The target is a WYL domain-containing protein from Bacillaceae.

Target sequence: MNQLLEQYRVARIPIEMIYMANDGSITHRNIMALHINNKTMTAFCYLRQTKRTFLLENILSFRPLKKKYVNEVI

Starting nanobody, numbered sequentially along the chain: QVQLVESGGGLVQPGGSLRLSCAASGFTFDDDVEIWVRQAPGKGPEWIAYIEDDTPILRDDSTKGRFTISRDNAKNTLYLQMTSLKPEDTALYYCARIAWGGGGREYRGPGTQVTVSS

Modelled complex:
């Protein structure tokens, strides 16, 4: 997980992810990874236009945002 | 109307087995992520397993090898097979579904109680 996320961060590839928040809610997010350490990822959330910090253990799945949707998000 | 309903919980002795079911209605499993989540008393929720593109993913070693997630698309039902149950597995178990690209809408069932006690 961390190596692939780091590859997307370095390449500045926007991603979509499925994330479980602390209250148990499961959400879909479009983000740009900014910083990744052993426990967390800081990312820019395109919907909210703000930086958010996510626990790596609660990222269920992620993939590159499909190229045709990048202009709609960004 | 989208609905998820879990069943198969109950009281079981340590070492026992249960199979939980999550029946979906109002949608079909497709380009989705389907997840089993549990919440023990006094603790935060914890995802335990999910399926993406028919690939099962289990969260940690404490449940790995004891729990199996599967999906029957013909019956529109998600399963969690649990074996070698321990008292620390006692929790409310619920299923959830979220679609890729769908704006983050989660569907969640009310859950089924699993109690592992002598």

All structures and binding outcomes described here are computed rather than measured.

Problem 1. Binder E52 in CDR2 hydrogen-bonds to target S61, and the backbone of binder G101 in CDR3 to target H28. What is the predicted effect of E52D with G101L on binding?

Solution. Positive, so both mutations enter the running best. D52 keeps the hydrogen bond and nestles against S61, L101 grazes target Y69, and the backbone of binder W100 now bonds to H28. The shorter acid may fit more snugly, but this trial cannot separate the mutations.

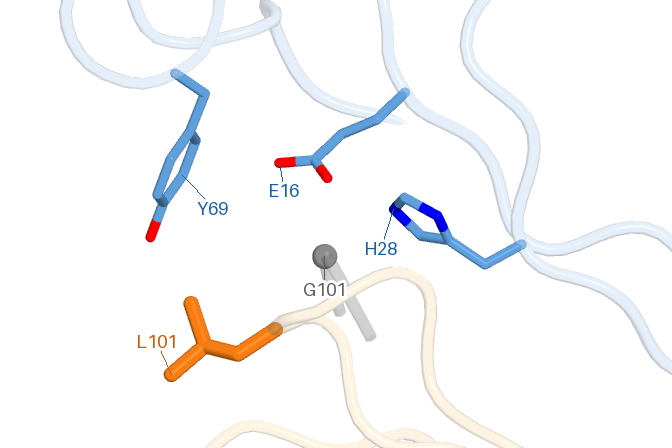
G101L beside target E16, H28 and Y69, with the old residue gray, the new one orange and target residues blue. In every panel, a dashed line is a polar contact in that particular model; the text goes by what most predictions agree on, which may be fewer bonds.

Problem 2. Binder W100 lies against target E16, M17, I18, H28, S61, F62 and R63. Verdict on W100D?

Solution. Strongly detrimental, as predicted by computation. The variant cannot be placed reliably on the target. A small, charged aspartate probably cannot replace the broad ring covering these strands.

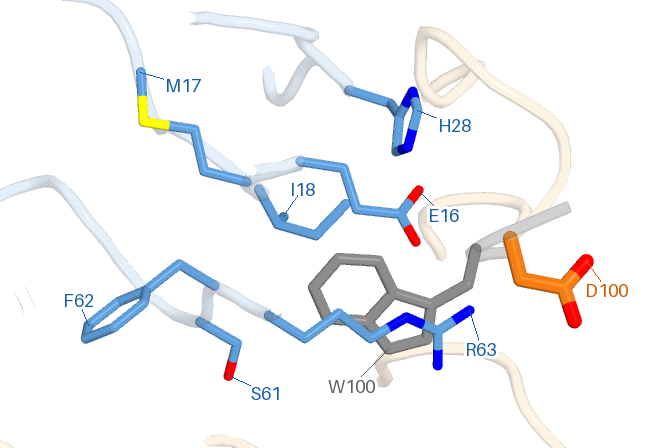
W100D overlaid on the earlier design's pose, among target E16, I18, H28 and R63.

Problem 3. Binder D52 touches and hydrogen-bonds to target S61. True or false: the D52G variant is predicted to outperform the running best in binding the target.

Solution. False, it is expected to fall far short. No convincing complex emerges. Glycine removes the side chain that engages S61 and may also loosen CDR2.

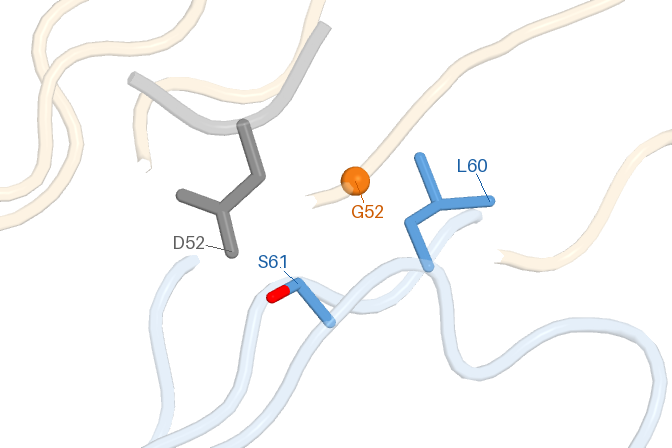
D52G beside target L60 and S61.

Problem 4. Binder Y50 in CDR2 rests on target L60 and hydrogen-bonds to its backbone, while binder G103 in CDR3 skims target H28. What is the predicted effect of Y50Q with G103E?

Solution. Strongly negative. Q50 preserves both interactions with L60, E103 finds no lasting partner, and binder D52 loses its close fit with target S61. These modest changes hardly explain so large a drop; either the lost ring or the added charge could matter.

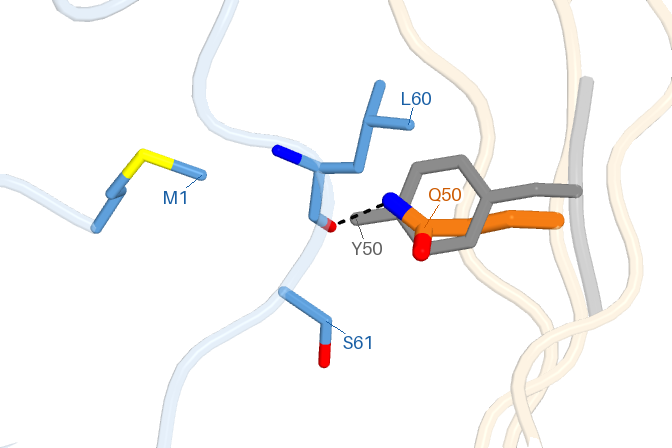
Y50Q beside target M1, L60 and S61.

Problem 5. In the binder's CDR3, A96 brushes target I26, and I98 sits against target I18, I26, T27 and H28. Verdict on A96L with I98L?

Solution. Highly detrimental in the prediction, with no dependable binding arrangement. Extra bulk at 96 may crowd I26, or leucine's different branching at 98 may suit the strand surface poorly.

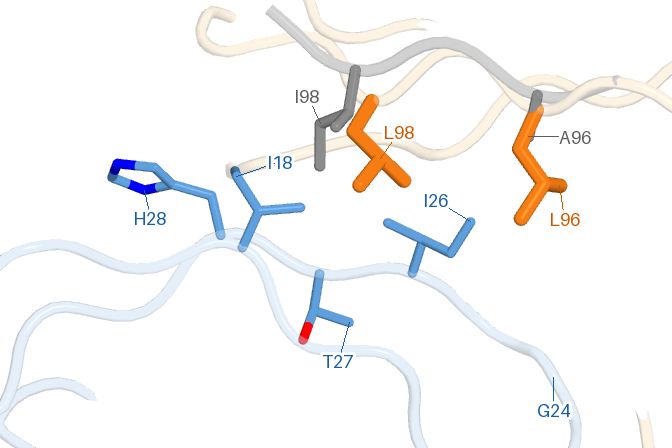
A96L and I98L overlaid on the earlier design's pose, near target I18, I26, T27 and H28.

Problem 6. Binder L101 makes only glancing contact with target Y69. True or false: L101G is predicted to bind better than the running best.

Solution. True, it is expected to outperform it, and it becomes the running best. The G101 backbone hydrogen-bonds to target E16 and H28, while binder W100 gives up its backbone bond to H28. Glycine's flexibility probably lets the loop approach both. Only E52D now differs from the start, so that mutation is favorable by itself.

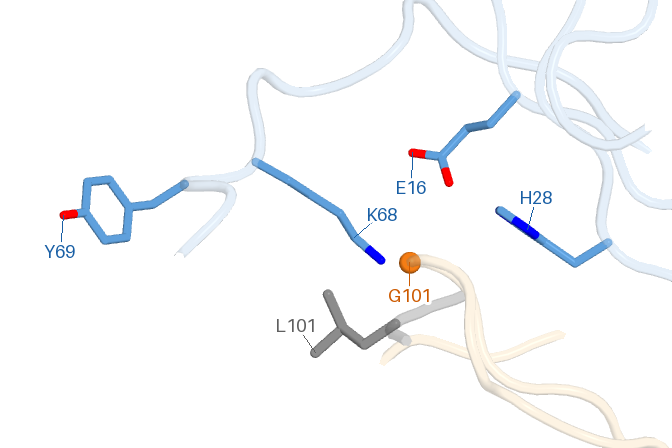
L101G beside target E16, H28, K68 and Y69.

Problem 7. Binder Y50 leans on target L60 and hydrogen-bonds to its backbone and to target S61; binder G102 grazes target H28. How are Y50W and G102R together predicted to affect binding?

Solution. Negatively. W50 holds L60 but loses the S61 bond, while R102 meets target Y69 and forms a salt bridge with target E72. Elsewhere the binder gains links to target K66, H28 and I26, but its W47 and R59 release target E57, and its W100 slips off H28. The losses seem to outweigh the gains, though neither mutation can be singled out.

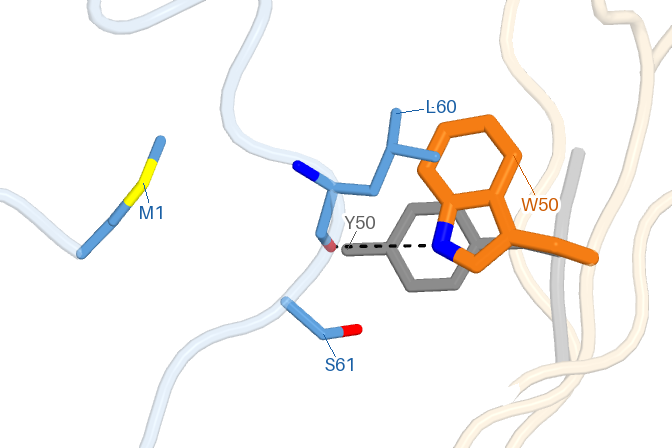
Y50W beside target M1, L60 and S61.

Problem 8. Binder D31 in CDR1 forms a salt bridge with target R63. Verdict on D31W?

Solution. Detrimental to predicted binding. W31 makes no consistent contact, binder Y50 and D52 each lose an interaction with target S61, and binder G101 loses its bond to target E16. The charge pair probably steadies the neighboring loops.

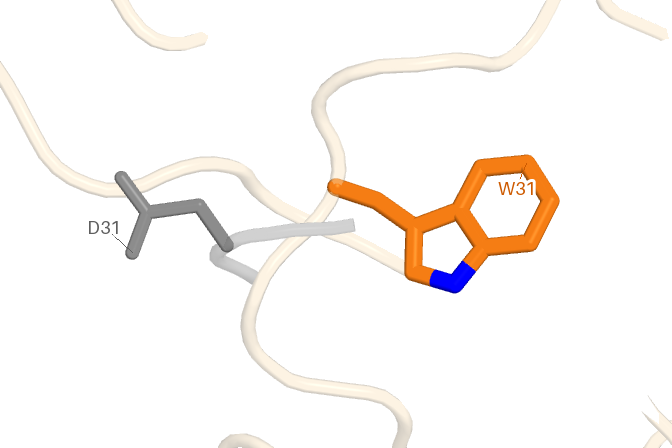
D31W with the old binder overlaid on the new pose and no target residue near enough to draw.

Problem 9. Binder D31 pairs with target R63, and binder I35 in CDR1 contacts target I26 and L60. True or false: D31E with I35Y would beat the running best in predicted binding.

Solution. False, it is computed to do far worse, and its placement is uncertain. Glutamate preserves the charge, so a bulky tyrosine crowding the hydrophobic patch is the likelier cause, but the trial does not isolate it.

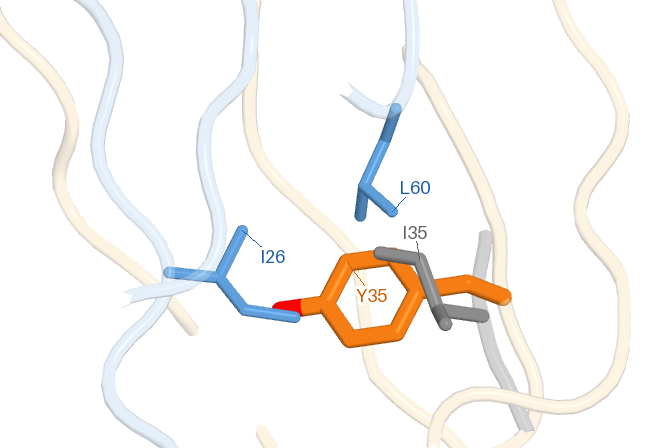
I35Y beside target I26 and L60.

Problem 10. Binder V33 in CDR1 touches target I18, part of the strand surface covered by binder W100. What is the predicted effect of V33M with W100V?

Solution. Strongly negative, with no trustworthy bound structure. Valine is hydrophobic but probably too small to span that surface. Methionine's share in the result is unknown.

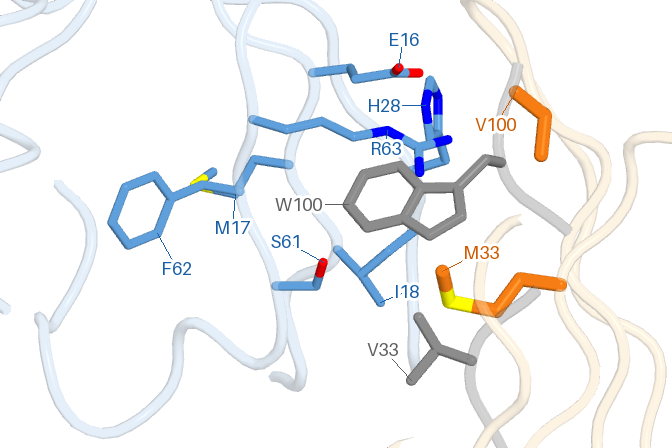
W100V and V33M among target E16, I18, H28 and R63.

Problem 11. Binder I98 fits against target I18, I26, T27 and H28, and binder G102 just reaches H28. Verdict on I98Y with G102I?

Solution. Severely detrimental as modelled; the binder finds no clear seat. Tyrosine may overfill the site at 98, or isoleucine may distort the loop at 102.

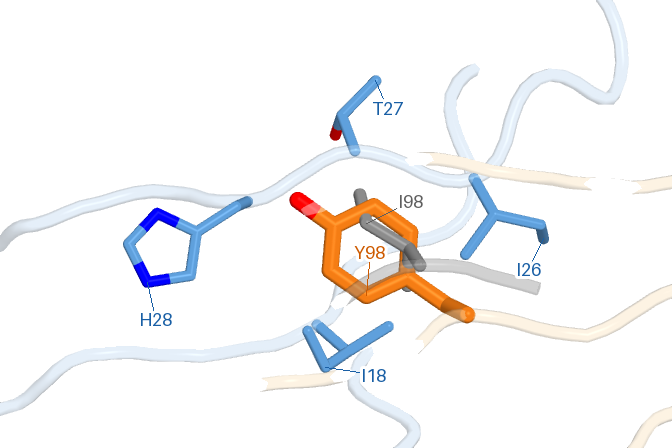
I98Y beside target I18, I26, T27 and H28.

Problem 12. Binder I35 meets target I26 and L60, and the backbone of binder G101 bonds to target E16 and H28. True or false: I35Y with G101H is predicted to outperform the running best.

Solution. False, it is expected to underperform badly, without a reliable complex. A second poor result involving I35Y adds to the suspicion of crowding, although histidine could also disturb the backbone bonds at 101.

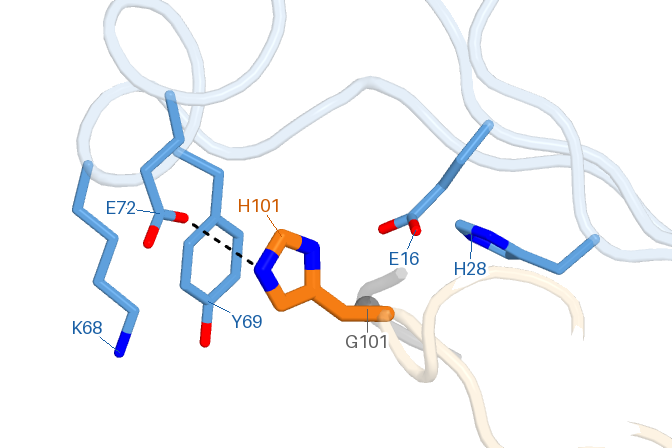
G101H beside target E16, H28, Y69 and E72.

Problem 13. Binder R59 in CDR2 forms a salt bridge with target E57. What is the predicted effect of R59K?

Solution. Neutral, and the running best keeps R59. K59 has no persistent contact with the target, which suggests that this salt bridge contributes little.

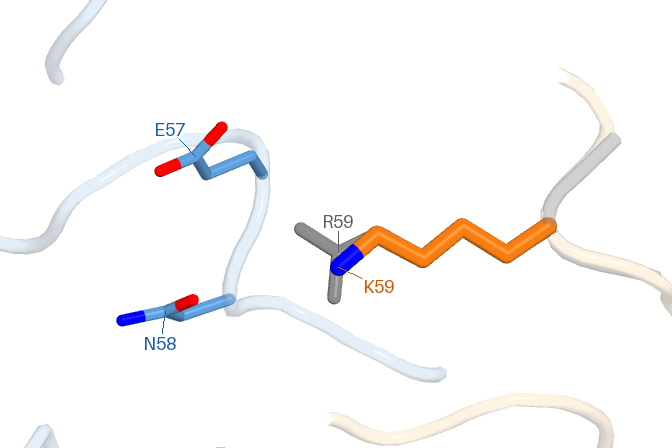
R59K beside target E57 and N58.

Problem 14. Binder W100 spans the target strands bearing I18, H28 and F62. Verdict on W100G?

Solution. Very detrimental to computed binding. No well-defined complex forms in the model, probably because removing the side chain leaves the heart of the interface uncovered.

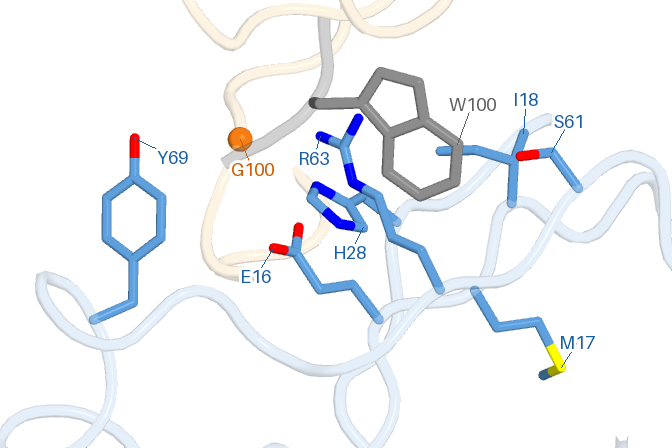
W100G among target E16, I18, H28 and R63.

Problem 15. The surface under binder W100 includes polar target residues E16, H28, S61 and R63. True or false: W100S would improve on the running best in predicted binding.

Solution. False, it is predicted to be far weaker, with its position unresolved. Serine can form hydrogen bonds, but this site appears to need tryptophan's large, flat surface.

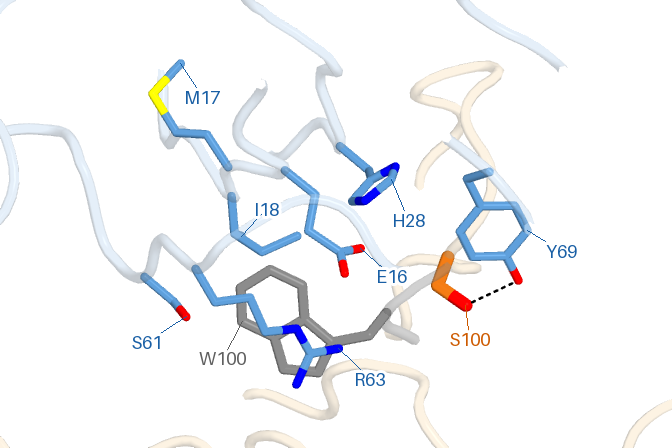
W100S among target E16, H28, S61 and R63.

Problem 16. Binder I98 presses against target I18, I26, T27 and H28. What does I98T do to predicted binding?

Solution. The effect is strongly negative. T98 retains only I18 and I26. Binder Y94 and A96 pick up target G24 and I26, respectively, but binder D31, P45 and D52 lose interactions with target R63, D23 and S61. The smaller, polar threonine probably underfills the site and lets the binder shift.

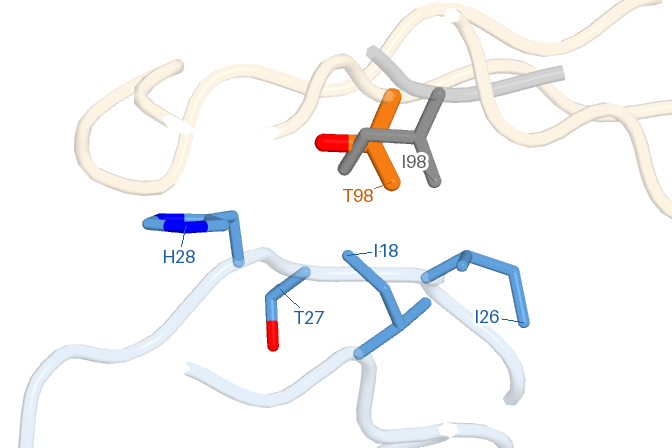
I98T beside target I18, I26, T27 and H28.

Problem 17. Binder I57 in CDR2 has no stable contact with the target, and binder G102 lightly brushes target H28. Verdict on I57T with G102P?

Solution. Beneficial in the prediction, and both mutations join the running best. T57 still has no regular partner, P102 settles against target Y69, and binder Y50 loses its hydrogen bond to target S61. Proline may stiffen CDR3 while offering a ring to Y69, but a contribution from I57T cannot be excluded.

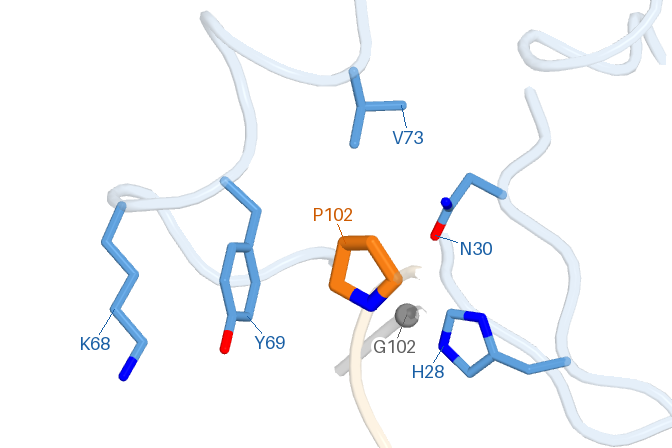
G102P beside target H28, N30, Y69 and V73.

Problem 18. Binder V33 touches target I18, and binder W100 covers the patch around target I18, H28 and R63. True or false: V33F with W100K is predicted to outperform the running best.

Solution. False, it is expected to underperform. F33 reaches target I18 and L60, but K100 rests only on H28 and brings positive charge near R63. Binder D31 loses its salt bridge to R63, binder I35 leaves L60, and binder W47 loses its bond to the target E57 backbone. Phenylalanine may replace some lost packing, which could explain a milder drop than with the other W100 variants.

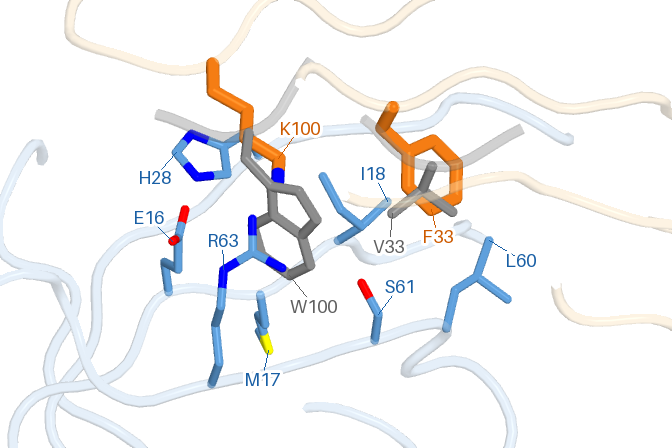
W100K and V33F among target I18, H28, L60 and R63.

The best design overall carries E52D, I57T and G102P, and is predicted to bind far better than the start, with a confidently modelled interface.

Final sequence: QVQLVESGGGLVQPGGSLRLSCAASGFTFDDDVEIWVRQAPGKGPEWIAYIDDDTPTLRDDSTKGRFTISRDNAKNTLYLQMTSLKPEDTALYYCARIAWGPGGREYRGPGTQVTVSS

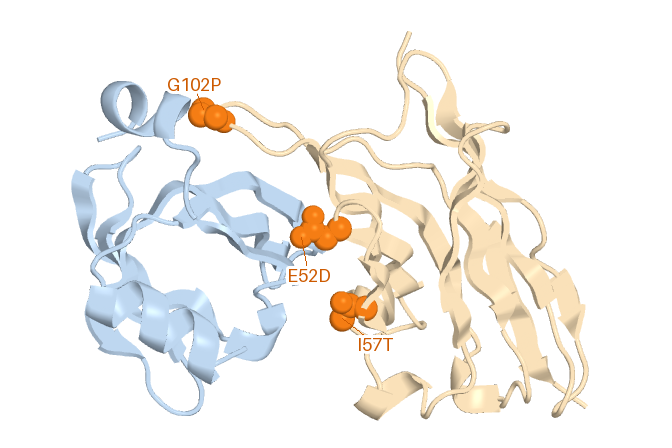
The whole final complex, with the target pale blue, the binder pale orange and side chains that differ from the start as orange spheres.

The predictions favor a binder that covers this target's strands with closely fitted hydrophobic side chains. Above all, that means tryptophan at 100 and isoleucine at 98, over target I18, H28 and their neighbors. Compact V33 and I35 and aromatic W47 and Y50 extend the binder's coverage to target M20 and L60.

Around this core, they favor aspartate at 31 facing target R63 and K66, aspartate at 52 against target S61, and glycine at 101 for backbone bonds to target E16 and H28. Proline at 102, beside target Y69, is favored together with threonine at 57, while the salt bridge from binder R59 appears dispensable. The changes to avoid are shrinking or charging W100, making I98 smaller and polar, stripping the acid from 31 or 52, and probably adding bulk at 35, 96 or 98.